Student: The target is an RES domain-containing protein from Rhodospirillales: MGPAGVRVWRIQGRRHPVFSGEGARLFGGRWNSPGRPVIYCGSSYALCMLERLVHAAGGGLPRGDRYVAVDLPDEAVEHLDETALADWAGEDLSACRAAGDAWIMAGRSLALSVPSAVTRVDRNVLVNPLHPAFVALPAPAEQPVVWDRRLFGR

My starting design is a 68-residue minibinder: KLLNAEPFYLDNLDKTEAERKAAFKKHMVALYKENGLEFDPENEKYVDKVYDAFLDYFGDGDVFAGRR

What does the site look like?

Tutor: The structures and binding changes all come from computation, and none is measured. The binder's F24, M28 and L31 in helix 2, and V50 and F54 in helix 3, gather around target F27. Binder Y32 hydrogen-bonds to the backbone of target L26, and binder L37 rests against target P34. At a more polar patch, binder D56 meets target R15 and H16. Swaps always name binder residues, and each mutant is compared with the incumbent, the best design so far.

Student: Is Y9W/Y32F/L37W likely to strengthen binding?

Tutor: No, it is predicted to weaken it. The tyrosines' hydrogen bonds to the target backbone at A57 and L26 disappear, while the loop tryptophan at 37 lies against target P34 and G35. Losing the hydroxyls may be the cost, but the swaps can't be separated.

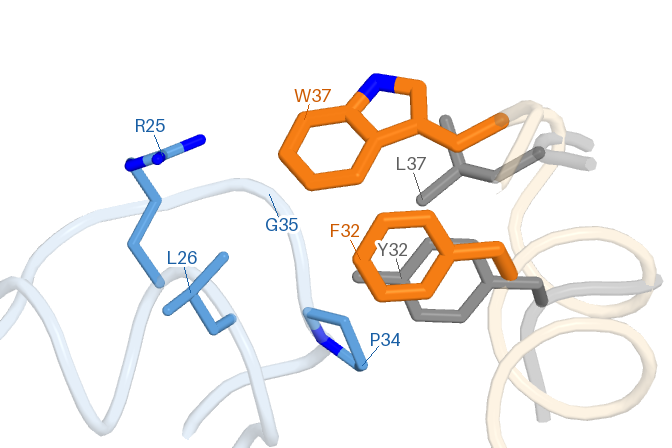
L37W and Y32F near target R25, L26, P34 and G35, with old side chains gray, new ones orange and target residues blue. Here and below, any dashes link polar atoms that lie close in one sampled model; a bond that most other predictions lack is treated as absent in the text.

Student: Would ordering L37K give me a better binder?

Tutor: No, expect an equivalent one. Lysine only grazes target P34, but the binder shifts and its D52 forms a salt bridge with target R15, perhaps compensating.

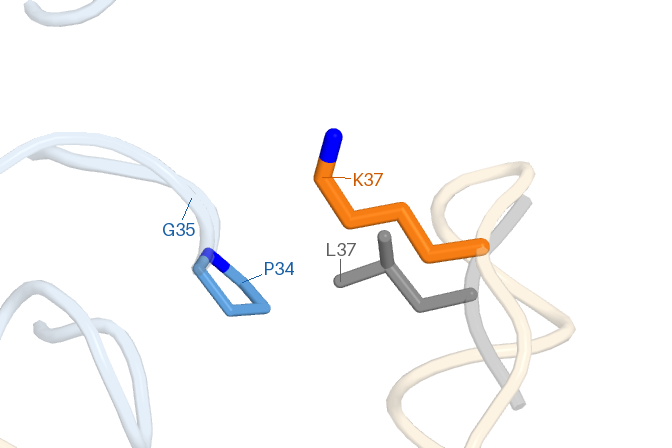
L37K beside target P34 and G35.

Student: Does A53M undermine what the incumbent does well?

Tutor: No, it is predicted to build on it. This helix 3 alanine scarcely reaches the target, whereas methionine settles against target H16, E22, L26 and F27. Its long, flexible side chain probably fills a gap. As the pose adjusts, binder D52 also engages target R15 and H16. This mutant becomes the incumbent.

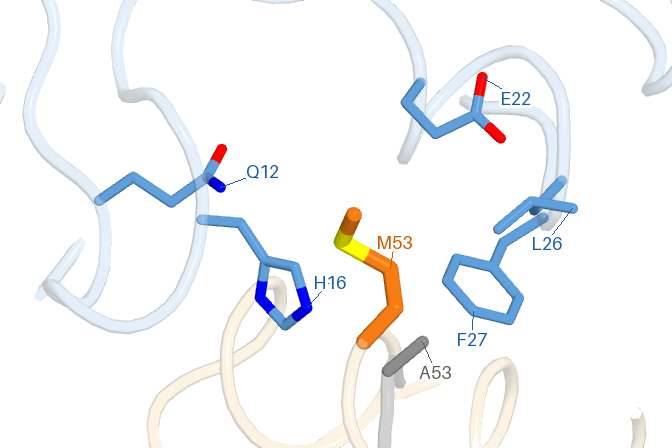
A53M among target H16, E22, L26 and F27.

Student: If Y57H were made, would binding suffer?

Tutor: No, predicted binding holds steady. The smaller ring in helix 3 leaves target Q12 but stays against target G23 and F27, and the backbone still bonds to target R52.

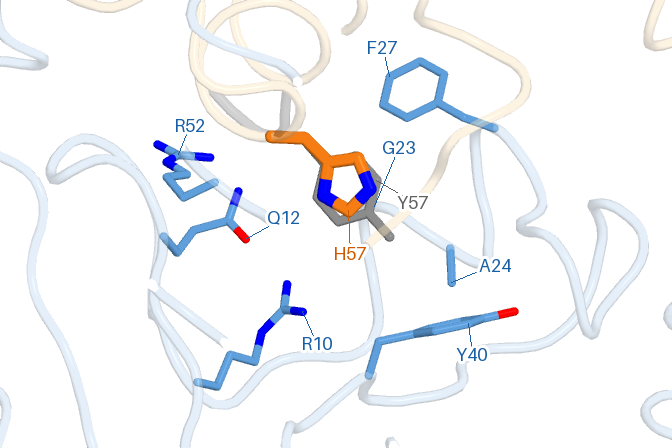
Y57H near target Q12, G23, F27 and R52.

Student: Is N4T/V63M/A65K likely to strengthen binding?

Tutor: No, the prediction is neutral. All three sit in loops and contact the target faintly at most, before or after.

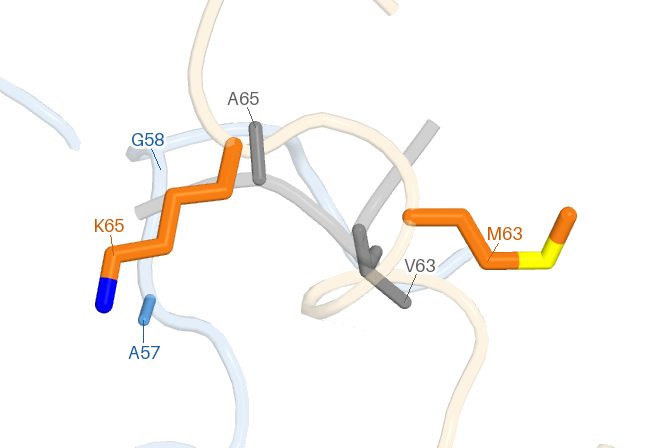
V63M and A65K near target A57 and G58, with the old binder overlaid on the new pose.

Student: Would F58I give me a better binder?

Tutor: No, it is modelled as equivalent. Isoleucine loses this helix 3 position's contact with target F27. In the shifted pose, binder L3 meets target H55 and binder N35 bonds to target S33, which may offset that.

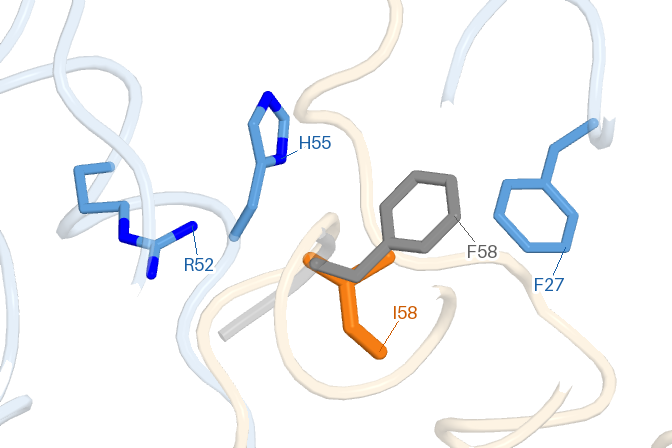
F58I near target F27, R52 and H55.

Student: Does V50N/D62T/G66W undermine the incumbent?

Tutor: Yes, computed binding weakens. Valine fits against target L26 and F27, while polar asparagine only brushes them, and binder Y57 loses its backbone bond to target R52. In the tail, threonine gains target Y40 and N124, and tryptophan gains target E91. Disturbing the hydrophobic cluster may outweigh those gains, though no swap is isolated.

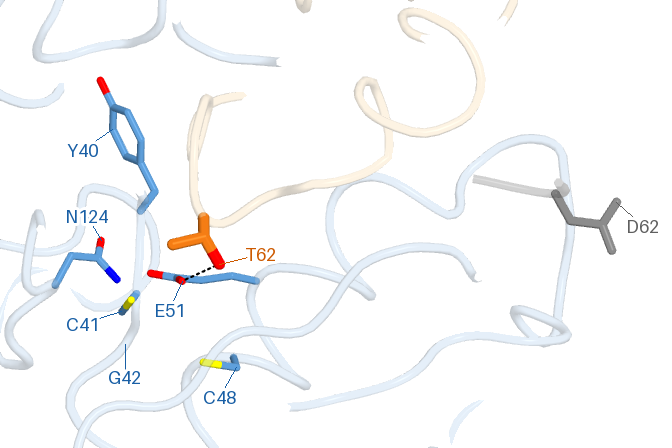
D62T near target Y40 and N124, with the old binder overlaid on the new pose.

Student: Would binding suffer with Y57N?

Tutor: No, it is expected to hold. Asparagine trades ring packing for a hydrogen bond to target Q12 and keeps the backbone bond to target R52. A ring seems optional here.

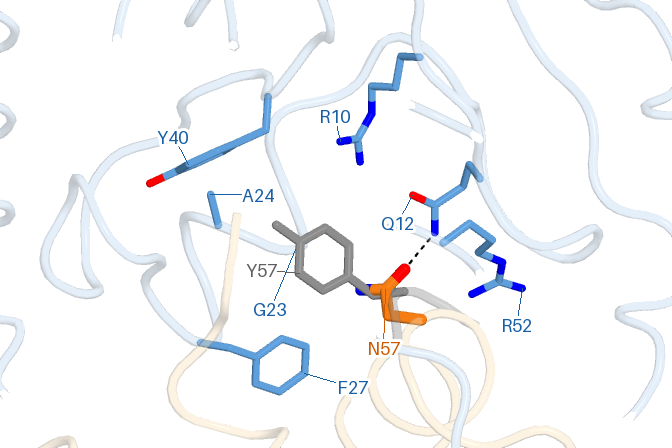
Y57N near target Q12, G23, F27 and R52.

Student: Is M28A/D60E/A65K likely to strengthen binding?

Tutor: No, predicted binding falls sharply. Alanine cannot reach target F27 as methionine does, and the loop salt bridge from binder D60 to target R15 vanishes even though glutamate keeps the charge. Either loss could matter. Position 65 stays out of contact.

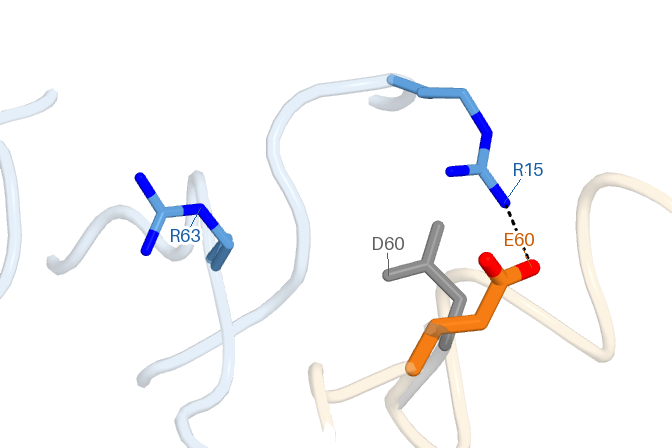
D60E with target R15 and R63.

Student: Would ordering M53K/D56N/G66Q get me a better binder?

Tutor: No, expect a worse one. Lysine pairs with target E22 but loses target F27. Position 56 gives up its hydrogen bonds, including those to the backbone of target R14, R15 and H16, and 66 still has no lasting contact. The new salt bridge apparently cannot cover the combined losses.

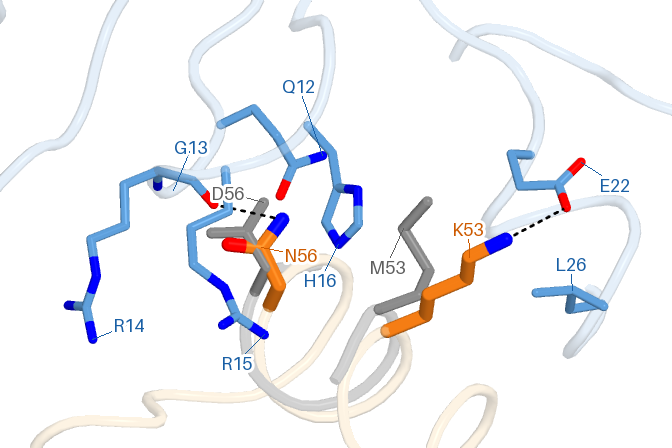
M53K and D56N near target R14, R15, H16, E22 and L26.

Student: Does Y32L/L37F/D56E undermine the incumbent?

Tutor: Yes, severely, in the prediction. Leucine cannot make tyrosine's bond to target L26, and glutamate keeps only part of aspartate's bonding. Phenylalanine moves onto target R25, L26 and G35, while binder L31 comes away from target F27 and P34. Together they seem to unseat helix 2.

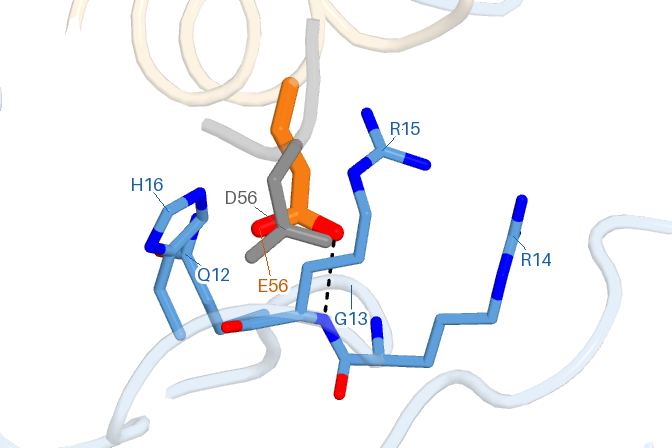
D56E beside target G13, R14, R15 and H16.

Student: If Y32V/V63N/A65R were made, would binding suffer?

Tutor: Yes, it is predicted to suffer greatly. The binder cannot be placed reliably, so there are no new contacts to interpret. Each mutant replacing binder Y32 fares worse, suggesting its hydrogen bond matters, but each carries other swaps too.

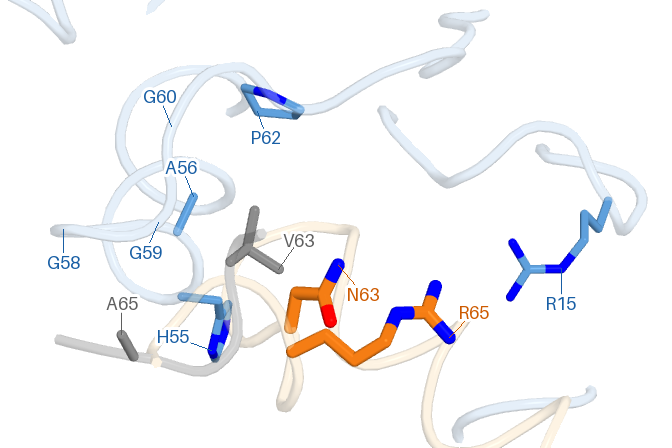
V63N and A65R overlaid on the earlier design's pose, near target R15, H55, A56 and P62.

Student: Is R20Y likely to strengthen binding?

Tutor: Yes, the predicted gain is large, and this becomes the incumbent. Neither residue at this helix 2 position holds a target contact, so direct contacts don't explain it. Elsewhere, binder L3, N4 and L10 gain target R97, L93 and H55, respectively. Tyrosine may help position the binder's N-terminal segment.

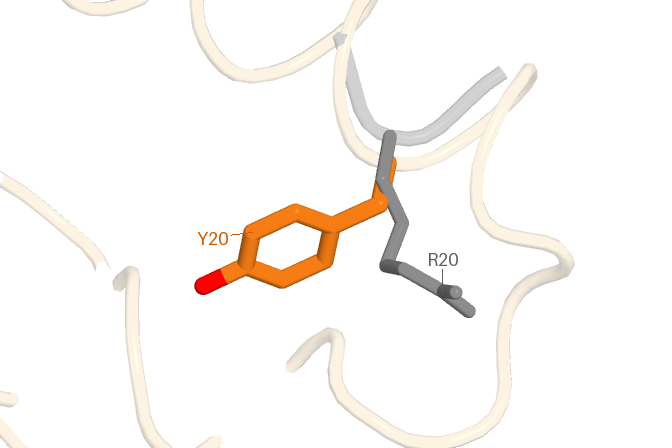
R20Y, with no target residue close enough to draw.

Student: Would D56P give me a better binder?

Tutor: No, expect a far worse one. Proline still touches target H16 but loses the hydrogen bonds to target Q12, R15, H16 and R52. It has no polar side chain or backbone NH, and may also distort helix 3.

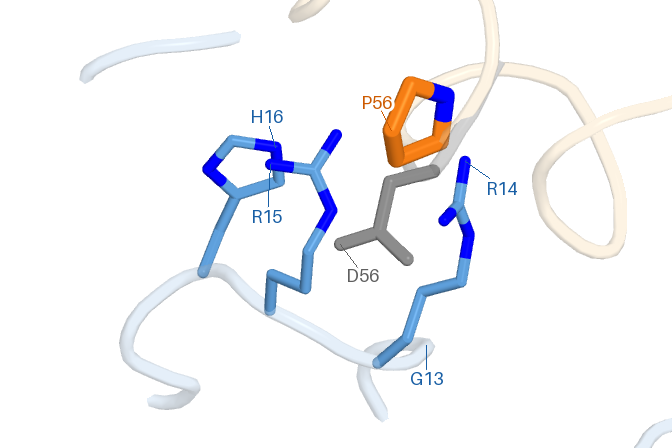
D56P beside target G13, R14, R15 and H16.

Student: Does D56N alone undermine the incumbent?

Tutor: No, its modelled binding keeps pace. Asparagine sits against the same target residues and bonds to the backbone of target G13 and R15. A short hydrogen-bonding group appears to matter more than negative charge.

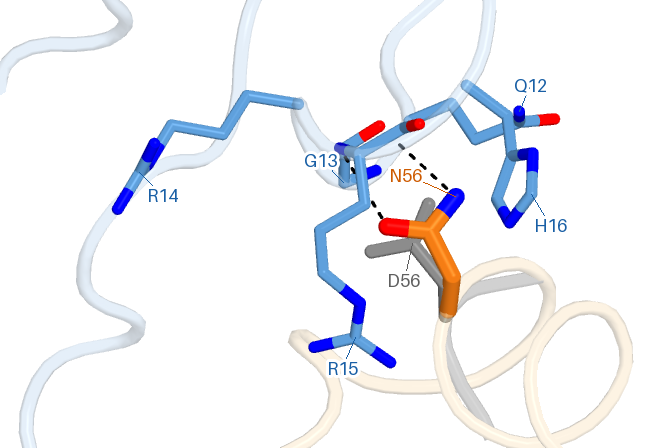
D56N beside target Q12, G13, R15 and H16.

Student: With A5S/D56N/Y57H, would binding suffer?

Tutor: No, it is actually predicted to improve, so all three swaps enter the incumbent. In helix 1, serine bonds to the backbone of target F27, a residue alanine only skims. Asparagine bonds to the backbone of target G13, R14 and R15, and histidine stays against target G23 and F27. D56N and Y57H are each about neutral alone, which hints at serine, but the combination could be responsible.

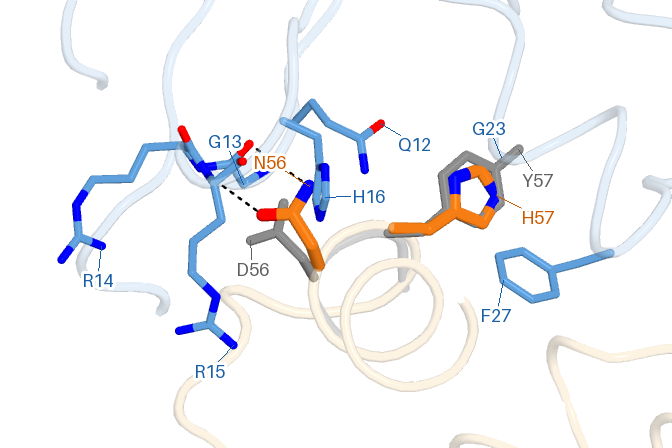
D56N and Y57H near target G13, R14, R15, G23 and F27.

Student: Is E6N likely to strengthen binding?

Tutor: No, computed binding is much weaker. This helix 1 glutamate lies against target H55 and hydrogen-bonds to it, while the shorter, neutral asparagine does neither. Binder L3 and S5 also lose their bonds to target R97 and F27.

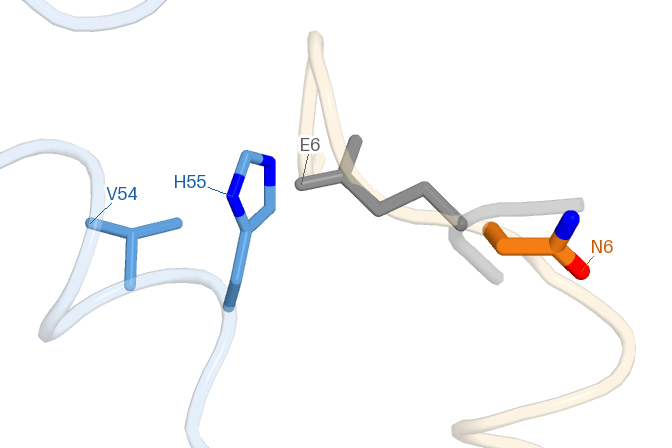
E6N near target V54 and H55.

Student: Would ordering E6P give me a better binder?

Tutor: No, it is predicted to be far worse. Proline touches target H55 without bonding to it, the pose moves, and binder L3 and S5 again lose their bonds. Packing alone seems insufficient here.

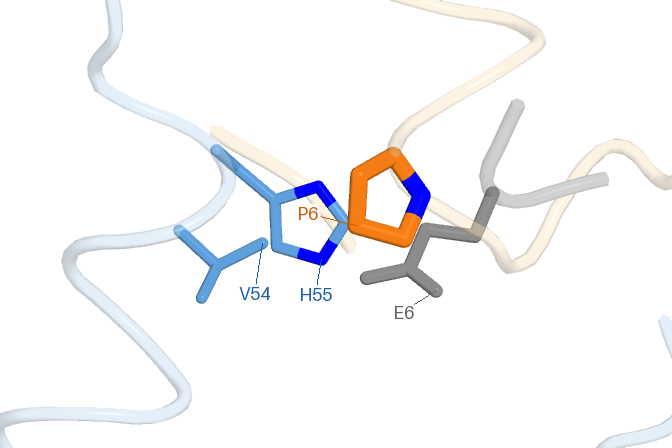
E6P near target V54 and H55, with the old binder overlaid on the new pose.

Student: Which design comes out best overall?

Tutor: The one carrying A5S/R20Y/A53M/D56N/Y57H, which has a confidently modelled interface and is predicted to bind far better than the start: KLLNSEPFYLDNLDKTEAEYKAAFKKHMVALYKENGLEFDPENEKYVDKVYDMFLNHFGDGDVFAGRR

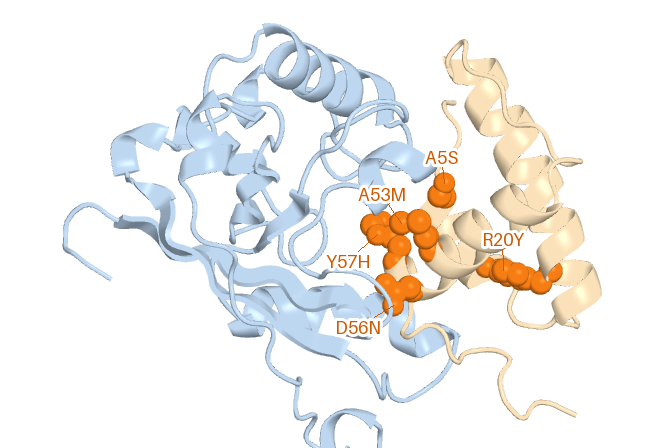
The final complex, with the target pale blue, the binder pale orange and side chains that differ from the start as orange spheres.

Student: So what does this target want from a binder?

Tutor: The predictions favor hydrophobic side chains around target F27 and neighboring L26, supplied by binder F24, M28, L31, V50, F54 and the long M53. They also favor hydrogen bonds to the target's backbone, from tyrosine at 32, aspartate or asparagine at 56, and perhaps serine at 5. Glutamate at binder position 6 suits target H55, and tyrosine at 20 helps, apparently indirectly. Binder positions 37, 57 and 58 tolerate some change.

They argue against proline at 6 or 56 and asparagine at 6. Less certainly, because those swaps come in groups, they also argue against replacing binder Y32 or D60, shrinking binder M28, or putting polar side chains at 50 and 53.